Side-chain swaps in a nanobody against a Verrucomicrobiota exonuclease domain

The target was an exonuclease domain-containing protein from Verrucomicrobiota, possibly just one domain of it. The site combined a strand and its adjoining loop with two neighbouring helical stretches. All structures and binding effects here were predicted by a model, and none was measured.

Target sequence: MRWRVPSAFMNLIIFDLETTGLLPSQHEIIQIAAMKVKNGKWDEGEYFDSYVRPENKIPSFITKLTGITQAQVANAPLPADVLMEFSRFVGQNATLIAHNGIRFDMRFIAEHCKRHGIPVRETSALDSRDFSRKIWGGKGGHGLDAVLGRVGVSSKGVKRHDARVDVQLLAQAVQYMWERLTPSVTNCPVDLSVGVIPALV

Starting nanobody: QVQLVESGGGLVQAGGSLRLSCAASRSLSGFAKMGWYRQAPGKQRELVADISLVGSTNYADSVKGRFTIARDNAKNTAYLQMNSLKPEDTAVYYCNAKPFSFYSPDLWGQGTQVTVSS

The predicted pose of the binder on its target:
Amino acid sequence: MRWRVPSAFMNLIIFDLETTGLLPSQHEIIQIAAMKVKNGKWDEGEYFDSYVRPENKIPSFITKLTGITQAQVANAPLPADVLMEFSRFVGQNATLIAHNGIRFDMRFIAEHCKRHGIPVRETSALDSRDFSRKIWGGKGGHGLDAVLGRVGVSSKGVKRHDARVDVQLLAQAVQYMWERLTPSVTNCPVDLSVGVIPALV
Amino acid sequence: QVQLVESGGGLVQAGGSLRLSCAASRSLSGFAKMGWYRQAPGKQRELVADISLVGSTNYADSVKGRFTIARDNAKNTAYLQMNSLKPEDTAVYYCNAKPFSFYSPDLWGQGTQVTVSS
Repeated sequence: MRWRVPSAFMNLIIFDLETTGLLPSQHEIIQIAAMKVKNGKWDEGEYFDSYVRPENKIPSFITKLTGITQAQVANAPLPADVLMEFSRFVGQNATLIAHNGIRFDMRFIAEHCKRHGIPVRETSALDSRDFSRKIWGGKGGHGLDAVLGRVGVSSKGVKRHDARVDVQLLAQAVQYMWERLTPSVTNCPVDLSVGVIPALV
Repeated sequence: QVQLVESGGGLVQAGGSLRLSCAASRSLSGFAKMGWYRQAPGKQRELVADISLVGSTNYADSVKGRFTIARDNAKNTAYLQMNSLKPEDTAVYYCNAKPFSFYSPDLWGQGTQVTVSS
């Protein structure tokens, strides 16, 4: 296929956090998982996963929701170490994607960098909720479960609210929505936002 | 140390079937993907099939419709059902596991020979 010459591919990092609550300024990250899309190939990814040690005990309803226990995070790496490793995984010239991620996931990262004195750098970010709004508009909510239903991605037999599972489900949904809006990973289908992650060094 | 042990290879006539198994010494839930690669003499190792933690599958074009990959997390085992085998499927088949850890290398089995006679 001599006629198909892809332009420069975006480096995409699809990620998800599990947290001790909904408020970035008060609550803590307890798990980060991510998938890197390489060379525009959605089925060839590198993966990241780490638990994160919280300062405060995990509320029982969070354990029920996520399956993450105090025992699992008690010996997990500290937030600064995990966030630095995540930033190394993200690398240079990458675009982060999370569902509701501009208001939630990126805010948690920014607050944790501030809280732990971690120098930051800017990165491009997208919210996969915006993809859904562009495709379906006012056809109801745009939460992850609703989007998974619309794109036909089954969560049967897997544990929702495990970041490892959720990032892989989200990647399938993002692929569907991206390809529906544009045929190429080289063309971003929505406007880029700016977020922060730890500086490399 | 995690080990992958393949079984189920052997000699089979064209049109026959084999089922490969890959048993892991630790839980499969720690692996983002499990897969099978093959290498025929004088050729590069090629992907045959893989399956993600959430059950999403990918197949080489040459095996689509004939091979089926599955993973059983409760038994720590991945399976490759190979039907309608052809002499061209003759190769050493390697199990592969891709961990969620960025810094951990992929795990590979030692390989199992599949020979399809005409």

The strand included target Tyr47, Phe48 and Asp49, and the helices included Glu85, Phe89, Arg164, Val165, Gln168 and Gln172. Numbering is sequential along each chain, with no antibody scheme. Every swap was in the nanobody, and each variant was compared with the incumbent, the best design so far.

The first variant combined Ser52Val, Leu53His and Ser56Gln in CDR2. Leu53 had rested against target Arg164 and Val165, with a backbone hydrogen bond to Gln168, while the serines grazed Gln168 and Gln172. Predicted affinity decreased. No reliable pose emerged, leaving the cause unresolved.

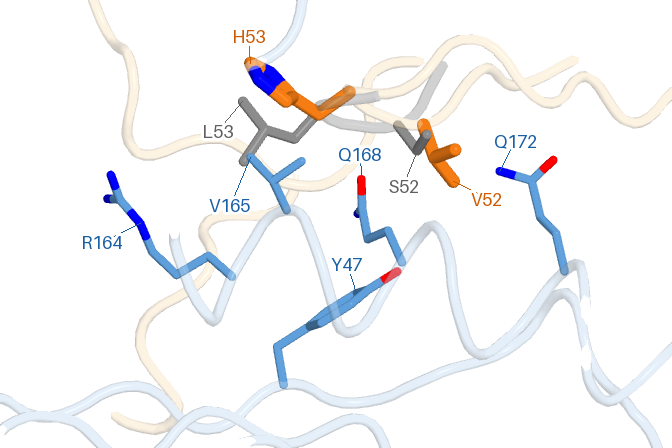
Leu53His and Ser52Val near target Arg164, Val165 and Gln168, with old side chains gray, new ones orange and target residues blue. Throughout, dashed lines are the polar contacts of just the one model drawn; the discussion ignores those that don't recur across predictions.

Next came Ala32Gly in CDR1 and Phe100Leu in CDR3. Ala32 had touched target Tyr47 and bonded to Gln168 through its backbone, and Phe100 had spanned Tyr47, Phe48, Asp49, Arg164 and Gln168. The pair was expected to reduce affinity. The model could not place it confidently, perhaps because both swaps removed packing surface.

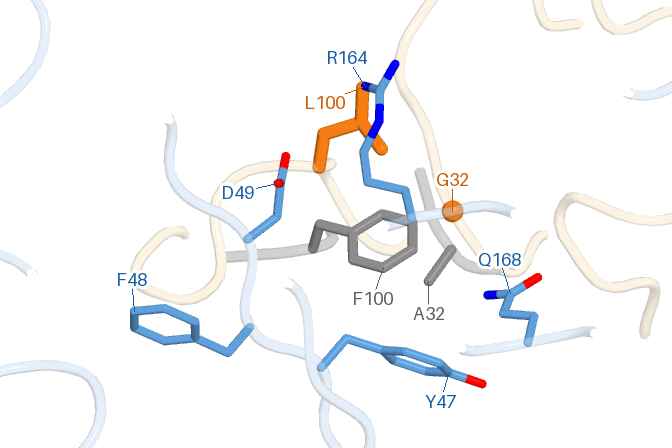
Phe100Leu and Ala32Gly, laid onto the incumbent's pose, near target Tyr47, Arg164 and Gln168.

Ala32Asp and Phe100Ser changed the same positions, joined by Tyr103Asp, whose tyrosine had hydrogen-bonded to target Glu85. Predicted affinity fell, with no dependable pose. Losing the ring at 100 and bringing an acid near Glu85 were both plausible costs.

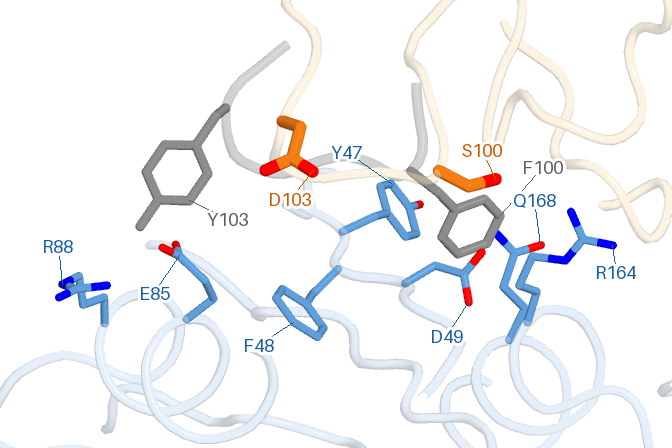
Phe100Ser and Tyr103Asp, laid onto the incumbent's pose, near target Tyr47, Asp49 and Glu85.

Lys33Leu was paired with Ser52Tyr. Lys33 had hydrogen-bonded to the backbone of target Asp43, and Ser52 had only brushed Gln168. The combination was predicted to be deleterious, and its placement was uncertain. Leucine's side chain cannot donate a hydrogen bond, and tyrosine may have been too bulky.

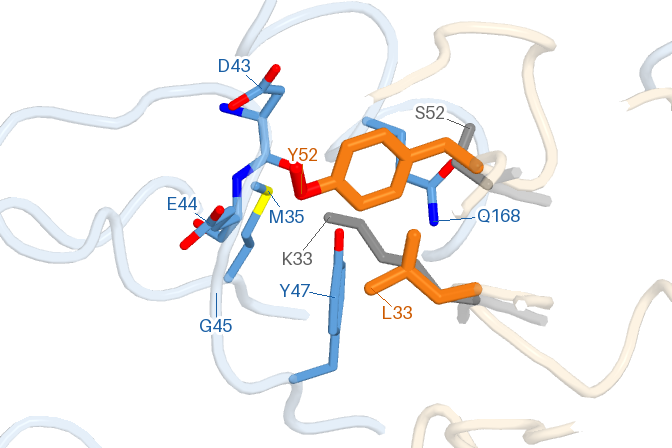
Ser52Tyr and Lys33Leu near target Asp43, Tyr47 and Gln168.

Ser52Ile altered that marginal Gln168 contact on its own. Predicted affinity increased, and this became the incumbent. Ile52 packed against Gln168, and nanobody Ser56 gained a hydrogen bond to target Gln172. Isoleucine probably filled space that serine had left empty. The similar valine had come with two other swaps, so its own effect was unknown.

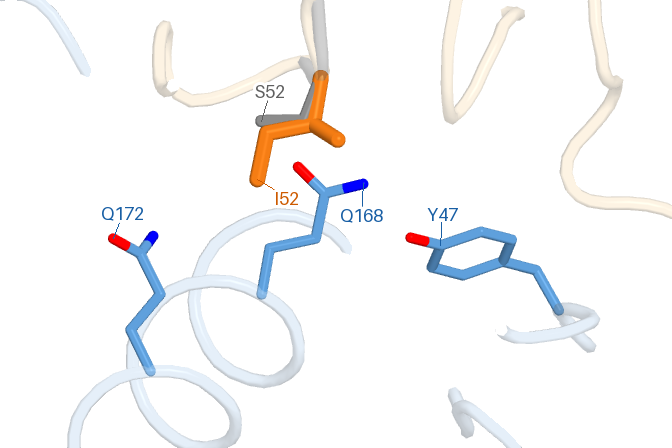
Ser52Ile near target Gln168 and Gln172.

Ser56Thr and Phe100Trp followed. Ser56 had its bond to Gln172, while Phe100 lay against Tyr47, Asp49 and Arg164 and made backbone bonds with Phe48 and Asp49. The modelled interface improved, and both were carried forward. Thr56 kept the bond and added packing on Gln172, and Trp100 kept the old contacts and reached Gln168. The extra methyl and larger ring may together have outweighed a lost bond between nanobody Asn58 and target Asp43.

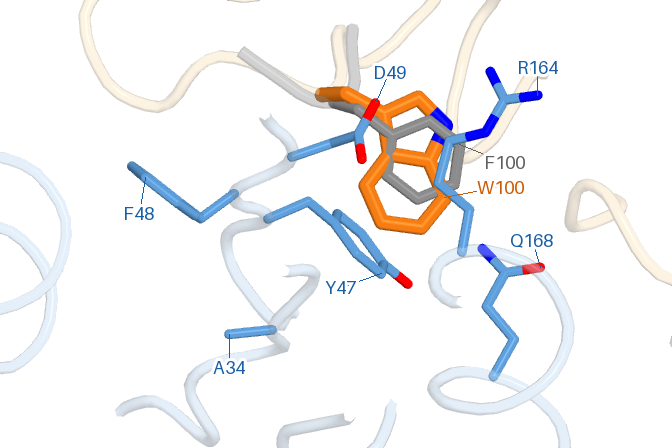
Phe100Trp among target Tyr47, Asp49, Arg164 and Gln168.

Ala32Ile came with the reversion Thr56Ser. Ala32 had sat against Tyr47 and bonded to Gln168, and Thr56 had engaged Gln172. Predicted affinity fell sharply, and no credible pose remained. Since serine at 56 had been tolerated earlier, crowding by the branched isoleucine seemed the likelier cause.

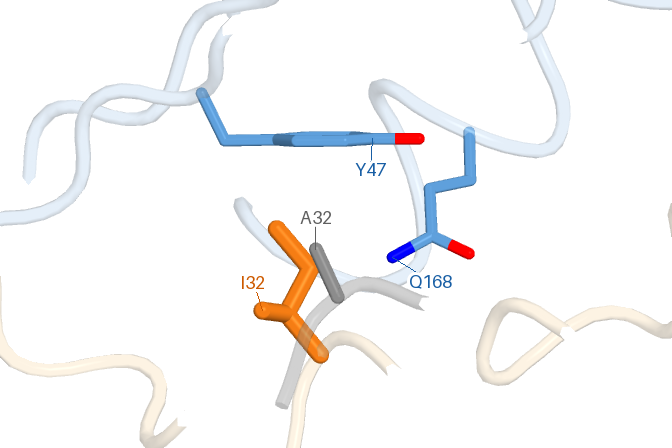
Ala32Ile beside target Tyr47 and Gln168.

In the Leu53Pro and Ser101Lys variant, the old leucine had offered only its backbone bond to Gln168, and the serine had skimmed Tyr47. The swaps were expected to reduce affinity greatly. The complex could not be modelled with confidence. Proline lacks an amide hydrogen and restricts the backbone, which may have disturbed CDR2, though the lysine could also have contributed.

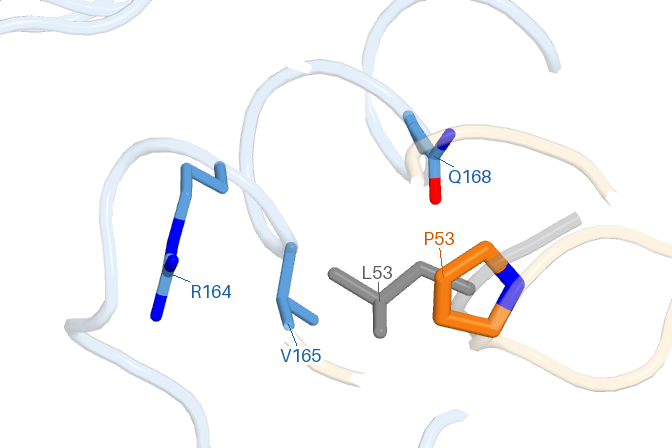
Leu53Pro near target Arg164, Val165 and Gln168.

Leu53Ala, Phe102Tyr and Tyr103Lys were tried together. Leu53 had its backbone bond, Phe102 paired with the Tyr47 backbone and leaned on Phe48 and Phe89, and Tyr103 by now scarcely reached Glu85 and Arg88. Predicted affinity rose, and all three joined the incumbent. Ala53 and Tyr102 preserved the old contacts, while Lys103 packed against Glu85 and formed a salt bridge with it. That charge pairing was the likeliest benefit, although it was never isolated.

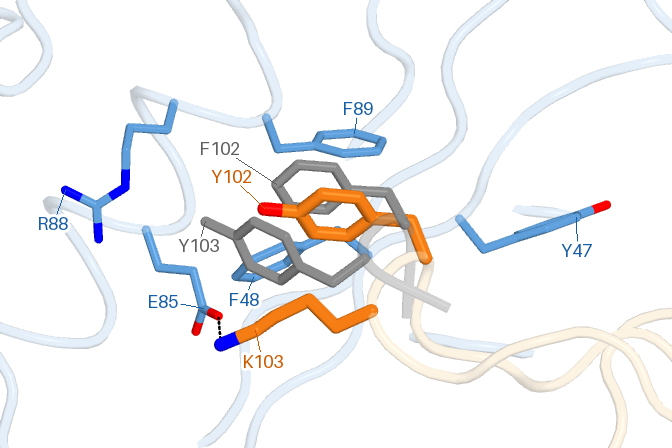
Phe102Tyr and Tyr103Lys near target Phe48, Glu85 and Phe89.

Tyr102Leu replaced the residue that bonded to Tyr47 and lay on Phe48 and Phe89. The modelled interface deteriorated badly. Leu102 touched target Glu46 and Phe89 but lost both Phe48 and the backbone bond. A flat aromatic ring apparently helped hold the loop against the strand.

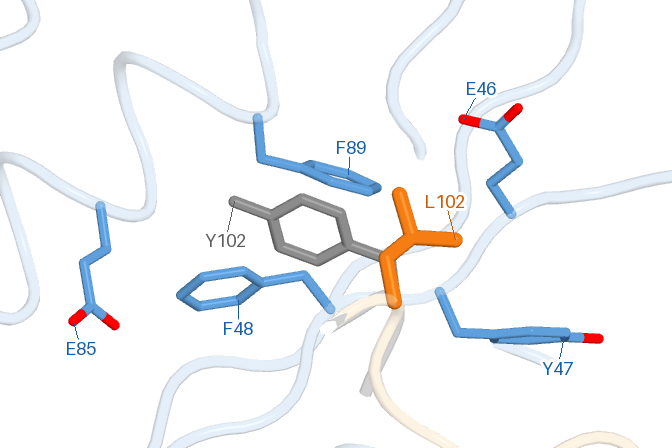
Tyr102Leu near target Glu46, Tyr47, Phe48 and Phe89.

Pro99Trp changed a CDR3 residue with no lasting target contact. It was predicted to be neutral and was not kept. Trp99 only grazed Tyr47, so its bulk seemed to add little useful surface.

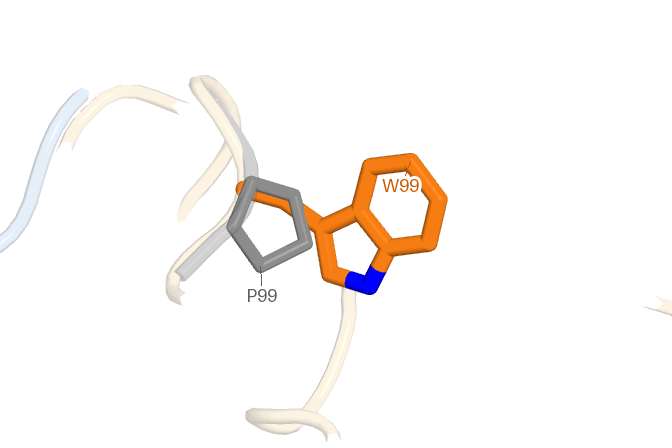
Pro99Trp, with no target residue close enough to be drawn.

Trp100Leu and Lys103Arg altered the ring contacting Tyr47, Asp49, Arg164 and Gln168, and the lysine paired with Glu85. Predicted affinity decreased steeply, without a trustworthy pose. Arginine retained the positive charge, so suspicion fell mainly on the lost ring.

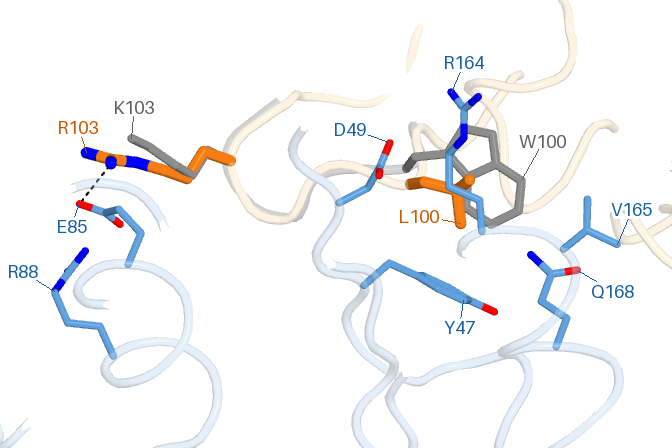
Trp100Leu and Lys103Arg near target Tyr47, Glu85, Arg164 and Gln168.

Gly30Asp in CDR1 accompanied Ser101Asn. Gly30 had no persistent contact, and Ser101 lightly touched Tyr47 and Asp49. This variant was expected to enhance affinity and became the incumbent. Asn101 hydrogen-bonded to the Asp49 backbone, probably helped by its longer reach. Asp30 made no stable contact, though an indirect contribution remained possible.

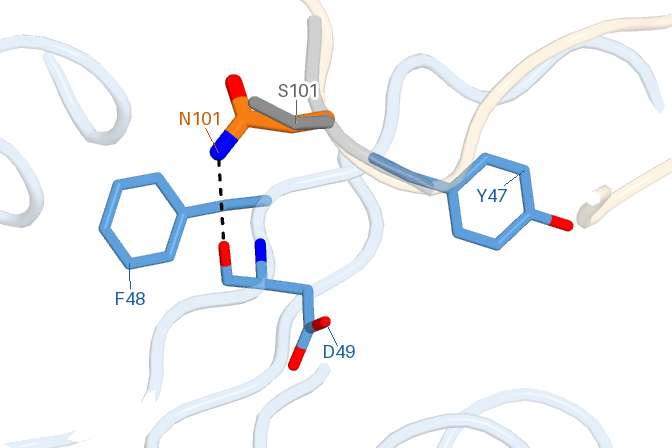
Ser101Asn beside target Tyr47, Phe48 and Asp49.

Tyr102Arg revisited the residue contacting Tyr47, Phe48 and Phe89. The swap was predicted to be strongly deleterious. Arg102 retained only Phe89, and neighbouring Asn101 lost its bond to Asp49. As with leucine, removing the ring appeared to loosen the loop from the strand.

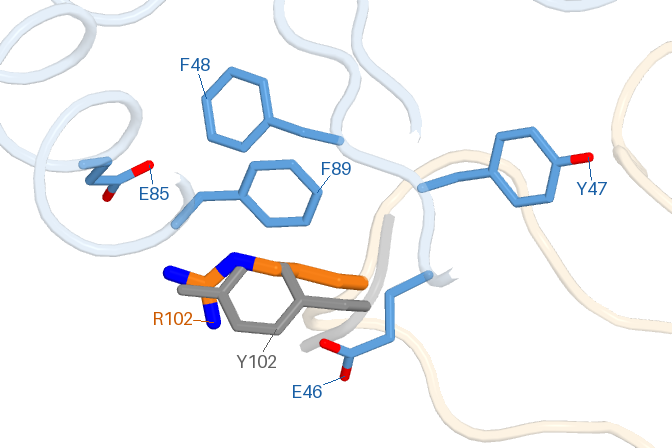
Tyr102Arg near target Tyr47, Phe48 and Phe89.

Ala32Tyr enlarged the residue that touched Tyr47 and bonded to Gln168. Predicted affinity fell a long way. Tyr32 kept both contacts and nanobody Tyr102 gained packing on Tyr47, but Val54, Thr56 and Lys98 lost their packing on target Val165, Gln172 and Tyr47, respectively. The large ring may have wedged the partners apart.

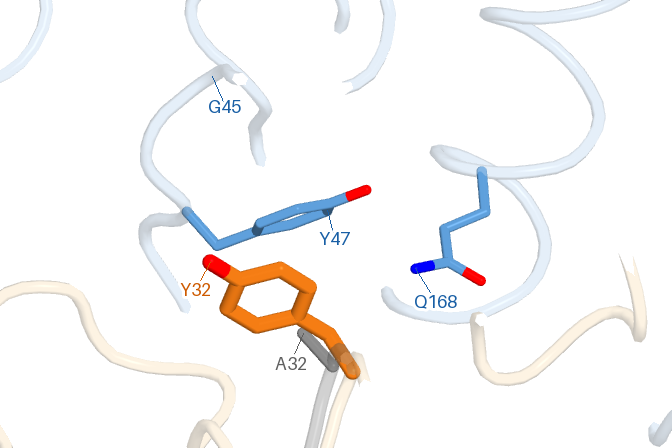
Ala32Tyr near target Gly45, Tyr47 and Gln168.

Lys98Gln was combined with Trp100Met. Lys98 had lain along Tyr47, and Trp100 had covered Tyr47, Arg164, Val165 and Gln168. The modelled interface deteriorated severely, leaving no convincing pose. Flexible methionine was probably a poor substitute for the broad indole, but the glutamine's share could not be separated.

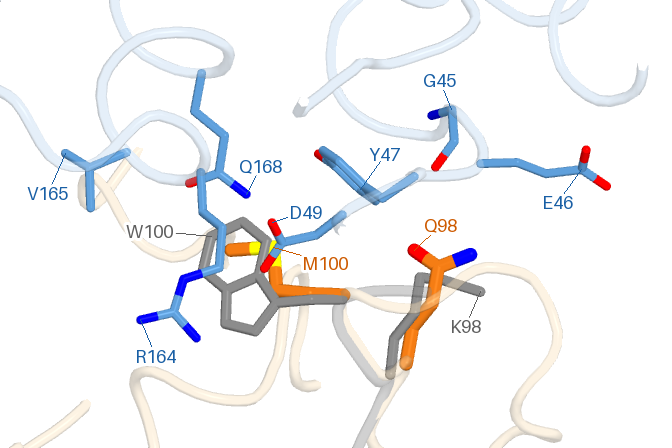
Trp100Met and Lys98Gln near target Tyr47, Arg164, Val165 and Gln168.

The best design overall carried Gly30Asp, Ser52Ile, Leu53Ala, Ser56Thr, Phe100Trp, Ser101Asn, Phe102Tyr and Tyr103Lys. Its predicted affinity was far above the starting nanobody's, and its interface was modelled confidently, with the Asn58 bond to target Asp43 restored.

Final nanobody: QVQLVESGGGLVQAGGSLRLSCAASRSLSDFAKMGWYRQAPGKQRELVADIIAVGTTNYADSVKGRFTIARDNAKNTAYLQMNSLKPEDTAVYYCNAKPWNYKSPDLWGQGTQVTVSS

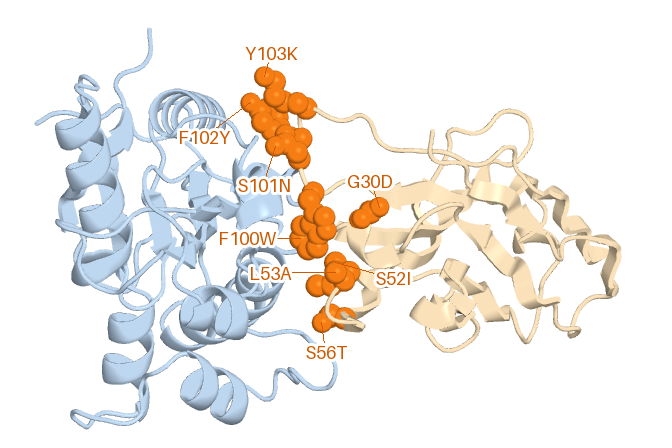
The whole final complex, with the target pale blue, the nanobody pale orange and side chains that differ from the start as orange spheres.

The predictions favored an interface centred on target Tyr47 and Gln168. Nanobody position 100 suited a large aromatic spanning both, and 102 needed an aromatic against target Phe48 and Phe89. Beside Gln168, the preferred nanobody residues were a small alanine at 32, isoleucine at 52 and valine at 54, while alanine sufficed for the backbone bond at 53. Around this core, the best model used nanobody Lys98 against Tyr47, Lys33 and Asn58 for Asp43, Thr56 for Gln172, Asn101 for the Asp49 backbone and Lys103 for Glu85.

The clearest things the predictions disfavored were bulk at 32 and loss of the ring at 102. Every variant without an aromatic at 100 also fared worse, though each carried other swaps. Proline at 53 and an acid at 103 looked unfavorable on thinner evidence.